Scientist: The target is Arabidopsis thaliana STRICTOSIDINE SYNTHASE-LIKE 2 (SSL2). The site spans loops and strands that mix aromatic, proline and charged side chains.

Target sequence: EGPKHGGESMLTVQIPDFRLIPTTGALGPESFVFDFFGDGPYTGLSDGRIVKWLANESRWIDFAVTTSAREGCEGPHEHQRTEHVCGRPLGLAFDKSTGDLYIADAYMGLLKVGPTGGVATQVLPRELNEALRFTNSLDINPRTGVVYFTDSSSVYQRRNYIGAMMSGDKTGRLMKYDNTKQVTTLLSNLAFVNGVALSQNGDYLLVVETAMCRILRYWLNETSVKSQSHDNYEIFAEGLPGFPDNIKRSPRGGFWVGLNTKHSKLTKFAMSNAWLGRAALGLPVDWMKVHSVWARYNGNGMAVRLSEDSGVILEVFEGKNENKWISISEVEEKDGTLWVGSVNTPFAGMYKI

Starting nanobody: EVQLVESGGGLVQPGGSLRLSCAASGFTFDDYAMNWVRQAPGKGLEWVSEISGSGGDTTYPDSVKGRFTISRDNAKNTLYLQMNSLRPEDTAVYYCAKESTGDTHWGWLDVRGQGTLVTVSS

Here is the predicted structure of the unmutated complex.
């Protein structure tokens, strides 16, 4: 008898009780976090705001902004053209001991704001913070307060993310910031590093490499000698059916991973041959628009929950027909509810399971 | 039903000590990390301490580290907080809280009881 798990354990989640929750005045609720008292979720938007859901009132309130310069940021316009001025909060995590919200803002670096909100301020010294070209994701150990975060590329900002995907860029880094007030690089040479999540026990990190369609496991325990390599990591999951974005622990065990779009043999071939990508980037073509049209035509955002032990897929979230997501960045699971995010929708999804 | 009943609060002078207790029922106590949370007048909730299900690991914010000690007696389903060197800013209603996801330290804090008032003043 063959294995009693594997691909046949995949389930398409069909949730009869769901709700799409508009994000007023902005797009892209792409990540979610709850505070340690169960309030929220909080999410970052395309105009540089962070908003908080008030469940009792069924509405969002403004909580924070990642820059004080707000002129021209809110209201109708192409928010993608103003992200580099207005900020684009991508990753959120609370520090349990202070109640502070830490923010990975794609353009403004690693920031924080107090539990009452307001204008977020830089965590790192200016020079170190300015070296972060594409701050993407973070997680915080609730026992130690250590902040783990990712910089997707030191060459390509988020507004040029196609370059990070197509050029063969491997300047992504996984870093930590701790009580020494120093930034320590844990892994370098990563290809469009994206989401990061601590394990339940805090003994390892899972780190998404979007351009390689894989997830690495980095061991934090100094007594866990798994490899003789310079870097203490291994492949946790590979061959994912789409381009992974954010990764979040599930209270039921394992990790939810948002998959922006499914990939094809053509996209895999292009990603495996960086010279083709670099040549294509040299053409007078708006590759961001090309990708946008392609994604709409193929409209196949999905998410998977991976086993924490083996990295195999335990569950699949994918919409059907008119409920398909063009792109999914994250699934945050709380109290039997899946909060589903995207970089480009004017709404968040709330699905009861 | 999960029930958490706090006791041991009172009026104490600065520099004094108090020991808070929390009687727990309705769940398997030693499977859950337990926490103390406080609320000063006119302010929001503030995390004060956490202890693992086994009692082997404790954590504290800088504001109370070295002055407060969390402990538990799993045989009696009871959580304790020993508060020493009390200051006026420690004045608050103190609640115990069960972590919602067990002994993971990632869940939200399930505050259910009435709390116990600690007043530190001369």
């Amino acid at each position: 008898e063959g294995p009693k798990h594997g691909g046949e354990s995949m389930l398409t989640v069909q949730i009869p009780d769901f709700r799409l929750i508009p994000t007023t005045g902005a797009l892209g609720p792409e990540s979610f976090v709850f505070d340690f008292f169960g309030d929220g979720p909080y999410t970052g938007l395309s105009d540089g705001r962070i908003v908080k859901w008030l469940a009792n009132e069924s509405r969002w309130i403004d909580f924070a902004v990642t820059t004080s310069a707000r002129e021209g940021c809110e209201g109708p316009h192409e928010h993608q053209r103003t992200e580099h001025v207005c900020g684009r909060p991508l990753g959120l995590a609370f520090d349990k001991s202070t109640g502070d919200l830490y923010i990975a803002d794609a353009y403004m670096g690693l920031l924080k704001v107090g539990p009452t909100g307001g204008v977020a301020t830089q965590v790192l010294p200016r020079e170190l913070n300015e070296a972060l070209r594409f701050t993407n994701s973070l997680d915080i150990n609730p026992r130690t307060g250590v902040v783990y975060f990712t910089d997707s590329s030191s060459v390509y900002q988020r507004r040029n993310y196609i370059g990070a995907m197509m050029s063969g860029d491997k300047t992504g880094r996984l870093m930590k910031y701790d009580n020494t007030k120093q930034v320590t690089t844990l892994l370098s040479n990563l290809a469009f590093v994206n989401g990061v999540a601590l394990s339940q026990n805090g003994d390892y990190l899972l780190v998404v490499e979007t351009a390689m369609c894989r997830i690495l496991r980095y061991w934090l325990n100094e007594t866990s000698v798994k490899s003789q390599s310079h870097d203490n990591y291994e492949i946790f999951a590979e061959g994912l059916p789409g381009f992974p974005d954010n990764i979040k622990r599930s209270p039921r065990g394992g990790f939810w991973v948002g998959l922006n779009t499914k990939h094809s043999k053509l996209t895999k071939f292009a990603m495996s041959n960086a010279w083709l990508g670099r040549a294509a980037l040299g053409l007078p073509v708006d590759w961001m628009k090309v990708h946008s049209v392609w994604a709409r035509y193929n409209g196949n955002g999905m998410a998977v929950r991976l086993s924490e032990d083996s990295g195999v897929i335990l569950e699949v979230f994918e919409g059907k027909n008119e409920n398909k997501w063009i792109s999914i960045s994250e699934v945050e699971e709380k109290d039997g509810t899946l909060w589903v995010g995207s970089v480009n929708t004017p709404f968040a999804g709330m699905y009861k399971i | 039903e999960v029930q958490l009943v706090e006791s041991g609060g009172g009026l104490v002078q600065p520099g004094g000590s108090l020991r808070l207790s929390c009687a727990a029922s309705g769940f398997t106590f030693d499977d859950y990390a337990m926490n103390w949370v406080r609320q000063a007048p006119g302010k929001g909730l503030e995390w004060v301490s956490e202890i693992s299900g086994s009692g082997g690991d404790t954590t504290y914010p800088d504001s109370v580290k070295g002055r407060f000690t969390i402990s538990r007696d799993n045989a009696k389903n009871t959580l304790y907080l020993q508060m020493n060197s009390l200051r006026p800013e420690d004045t608050a209603v103190y609640y115990c809280a069960k972590e919602s996801t067990g002994d993971t330290h990632w869940g939200w804090l399930d505050v259910r009881g009435q709390g116990t008032l600690v007043t530190v003043s001369s």

Colleague: The structures and binding effects we discuss are all predicted, not measured. Numbering is sequential along each chain, with no antibody scheme. Each trial mutates the parent sequence, meaning the best design so far.

Scientist: In the binder's CDR3, L109 rests against target F37 and makes a backbone-to-backbone hydrogen bond with F36. What does L109Y do?

Colleague: It gives a predicted loss. No reliable pose emerges, so contacts cannot explain why.

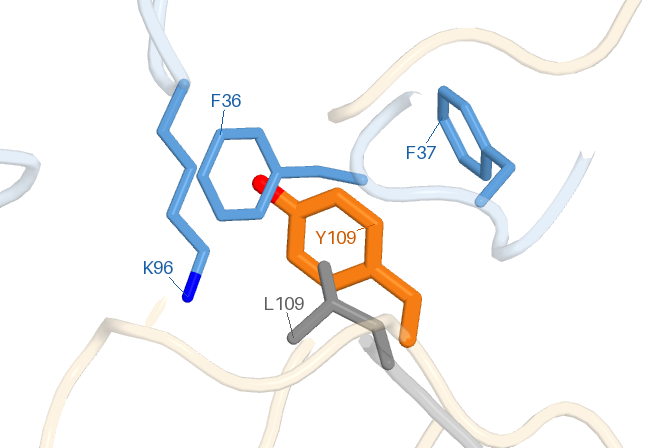
L109Y is shown with target F36, F37 and K96, with the old side chain gray, the new one orange and target residues blue. Only one of the repeated predictions is pictured each time, with dashes for its possible hydrogen bonds; the text counts only contacts that most of the models share.

Scientist: And L109Q, putting an amide in place of that leucine?

Colleague: Computed binding goes down. The nanobody sits differently, with Q109 against target E78 and hydrogen-bonded to the H77 backbone. A polar tip may suit the original aromatic patch poorly.

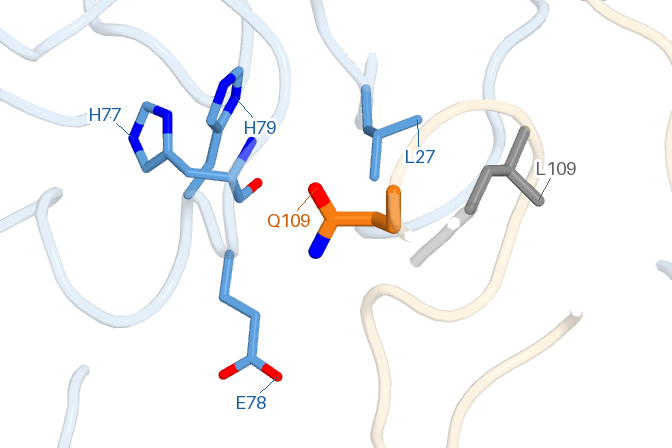
L109Q is shown with target H77 and E78, the old binder laid onto the new pose.

Scientist: What about L109M at the same spot?

Colleague: That is a predicted gain, and it enters the parent sequence. M109 keeps the backbone bond and lies against target F36, F37 and K96. Its flexible, unbranched, nonpolar chain probably fits this surface more closely.

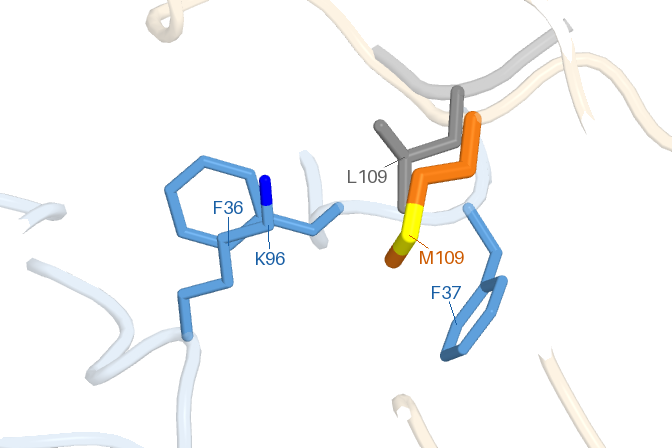
L109M is shown with target F36, F37 and K96.

Scientist: Binder T101 has no stable contact, while W106 touches target P142, L198, Q200 and R249 and bonds to the Q200 backbone. How does T101H/W106Y fare?

Colleague: It is inferior by the score. H101 only grazes target P251 and D335, and Y106 engages just R249. Binder E99 and D103 gain salt bridges, but T104 and H105 lose their contacts. Losing tryptophan's broad coverage may matter, though neither mutation is isolated.

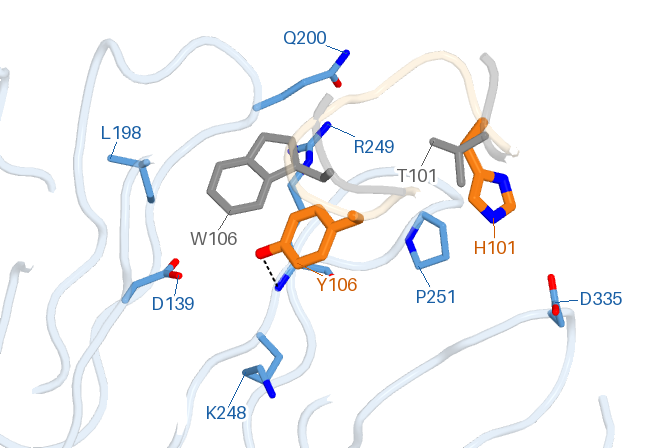
T101H/W106Y is shown with target L198, Q200, R249, P251 and D335.

Scientist: Binder H105 leans on target R143 and hydrogen-bonds to it. What happens with T101F/H105E?

Colleague: There is a large predicted loss. Glutamate might seem a natural partner for arginine, but the pose is too uncertain to interpret or to blame either mutation.

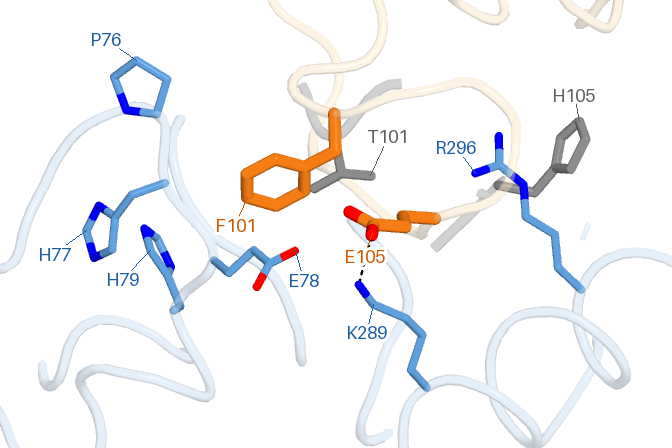
T101F/H105E is shown with target H77, E78, K289 and R296, the old binder laid onto the new pose.

Scientist: And T101Y/H105F at those same positions?

Colleague: Computed binding goes up, and both mutations carry forward. Y101 reaches target P251 and F105 covers P142 and R143, although binder T104 loosens from target Q200. Aromatic rings pack well against proline and arginine, which may explain the pair's effect.

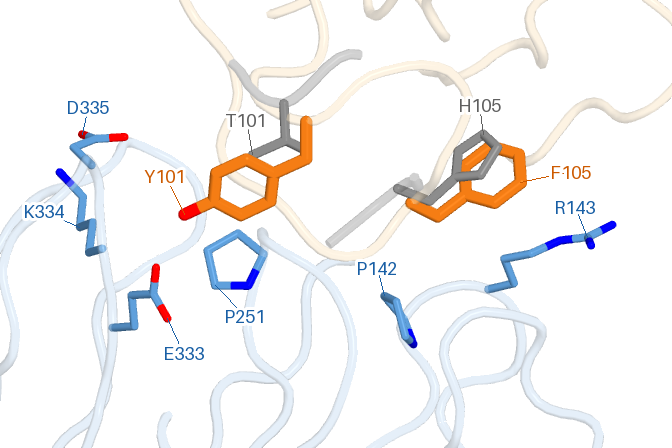
T101Y/H105F is shown with target P142, R143 and P251.

Scientist: Binder W108 now contacts target F36, F37, G38, K334 and D335. What does W108H change?

Colleague: The predicted effect is about neutral, so W108 stays. Histidine touches target F34, G38 and K334 and bonds to the D35 backbone, while binder Y101 bonds to the backbone of target D335. These hydrogen bonds may offset the smaller ring.

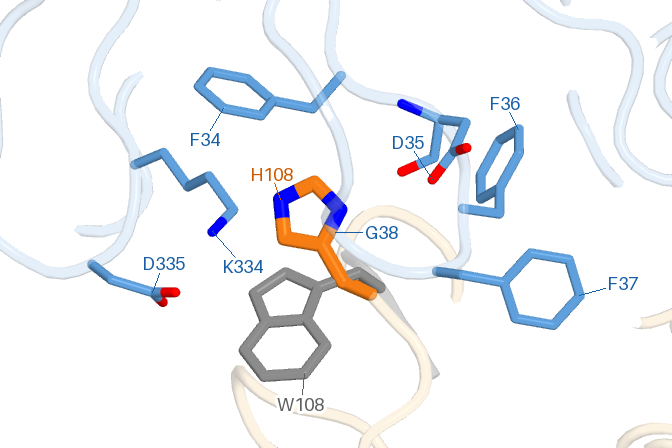
W108H is shown with target F34, D35, G38 and K334.

Scientist: Binder W106 now touches target N141 as well as P142, L198, Q200 and R249. What about W106E?

Colleague: Computed binding goes down sharply. E106 forms a salt bridge with target R249 and still touches P142, but loses the other packing and the Q200 backbone bond. The charge pair apparently cannot replace them.

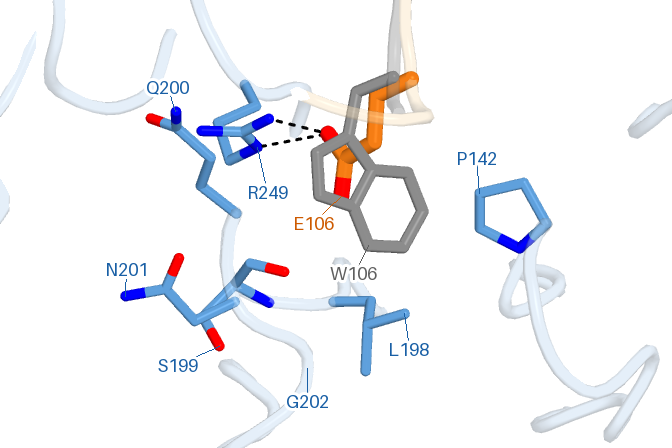
W106E is shown with target P142, L198, Q200 and R249.

Scientist: Binder T104 only brushes target Q200. How does T104Y compare?

Colleague: It is roughly level by the score, so T104 remains. Y104 lies against target Q200 and P251, and binder Y101 and F105 add contacts too. The contacts do not explain why no gain follows.

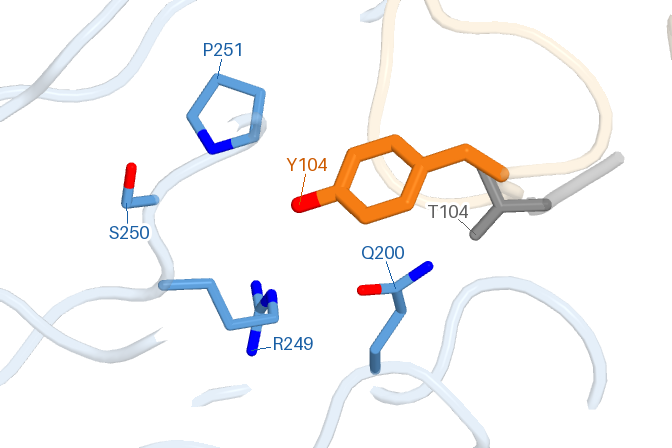
T104Y is shown with target Q200 and P251.

Scientist: Back to binder W108, between target F36, F37 and G38 and the K334–D335 pair. What does W108Y do?

Colleague: The predicted effect is slightly positive, and Y108 joins the parent sequence. It keeps those neighbors and adds a hydrogen bond to target D335, plausibly through its hydroxyl, which may account for the small edge.

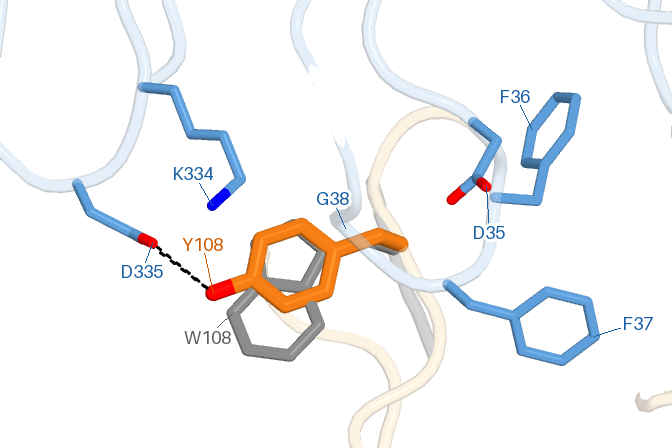
W108Y is shown with target F36, F37, G38, K334 and D335.

Scientist: And W106Q, replacing the ring that spans target P142, L198 and R249?

Colleague: Computed binding is about unchanged, and W106 is retained. Glutamine still touches those residues and bonds to the target backbone at S199 and Q200. Binder E50 gains a salt bridge to target R143, and binder T104 engages target Q200. A neutral side chain with these polar contacts can apparently stand in for the ring.

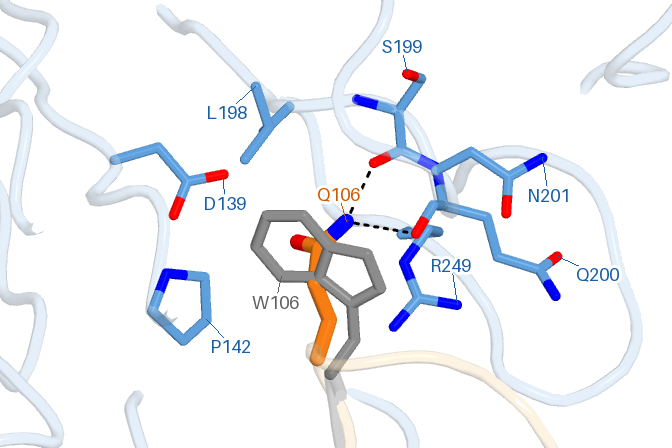
W106Q is shown with target P142, L198, S199, Q200 and R249.

Scientist: In CDR1, binder N35 hydrogen-bonds to target K96. What follows from N35G?

Colleague: A large predicted loss. That bond disappears, binder M109 loses its packing against target F36 and F37, and binder W106 leaves target N141. New hydrogen bonds from binder Y101 and F105 do not compensate. The asparagine may both hold the lysine and support CDR3.

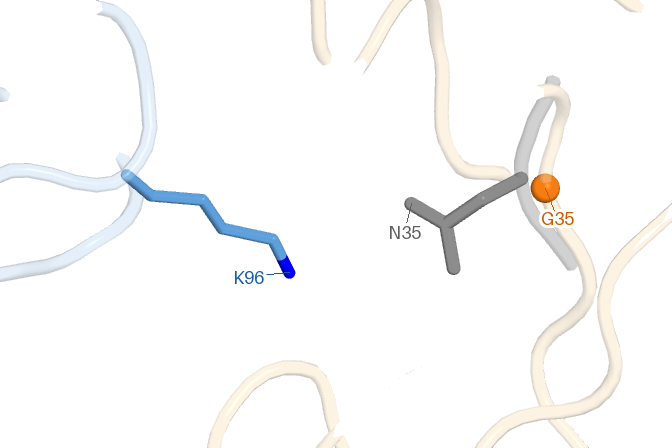
N35G is shown with target K96.

Scientist: Binder M109 sits against target F36, F37 and K96. How does M109Y do?

Colleague: It is far inferior by the score. Tyrosine keeps those contacts and the backbone bond, but binder N35 loses target K96, Y108 loses target F37, and W106 loses target N141. Despite some new contacts elsewhere, the bulky ring probably displaces its neighbors.

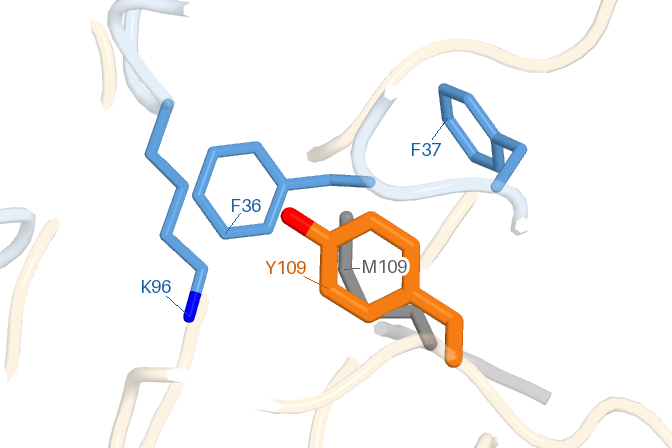
M109Y is shown with target F36, F37 and K96.

Scientist: Binder Y101 rests on target P251. What about Y101A?

Colleague: The predicted effect is negative. Alanine makes no lasting contact, and binder W106 and Y108 lose packing with target N141 and D335, respectively. This trial isolates position 101 and suggests that the tyrosine contributes in its own right.

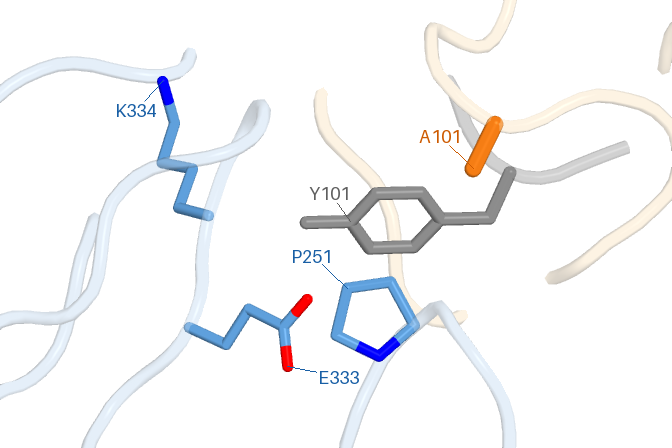
Y101A is shown with target P251, E333 and K334.

Scientist: Which design is best overall?

Colleague: The one carrying T101Y/H105F/W108Y/L109M. It is far superior to the start by the score, and its interface is predicted with confidence.

Final sequence: EVQLVESGGGLVQPGGSLRLSCAASGFTFDDYAMNWVRQAPGKGLEWVSEISGSGGDTTYPDSVKGRFTISRDNAKNTLYLQMNSLRPEDTAVYYCAKESYGDTFWGYMDVRGQGTLVTVSS

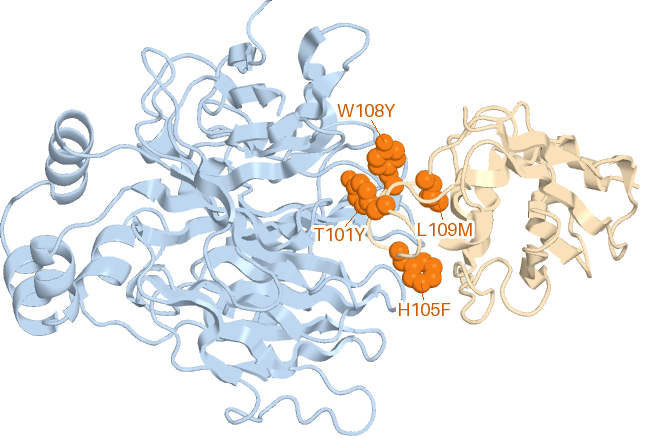
The final complex is shown with the target pale blue, the binder pale orange and side chains that differ from the start as orange spheres.

Scientist: So what does this target want from a binder?

Colleague: Around target F36 and F37, the predictions favor a slender, nonpolar methionine at binder position 109 and a ring at 108, with tyrosine slightly ahead. Framework V37 and L45 also cover target F37. Target K96 takes polar partners, a hydrogen bond from binder N35 and a salt bridge from E50, with framework W47 alongside.

At binder position 106, they favor tryptophan or glutamine, each spanning target P142, L198 and R249 while bonding to the Q200 backbone. They also favor binder Y101 against target P251, together with F105 against target R143, though that phenylalanine's own share is unresolved.

They argue against tyrosine or glutamine at binder position 109, glutamate at 106, and stripping the side chain at 35 or 101. Extra contacts alone, as at 104, need not improve predicted binding.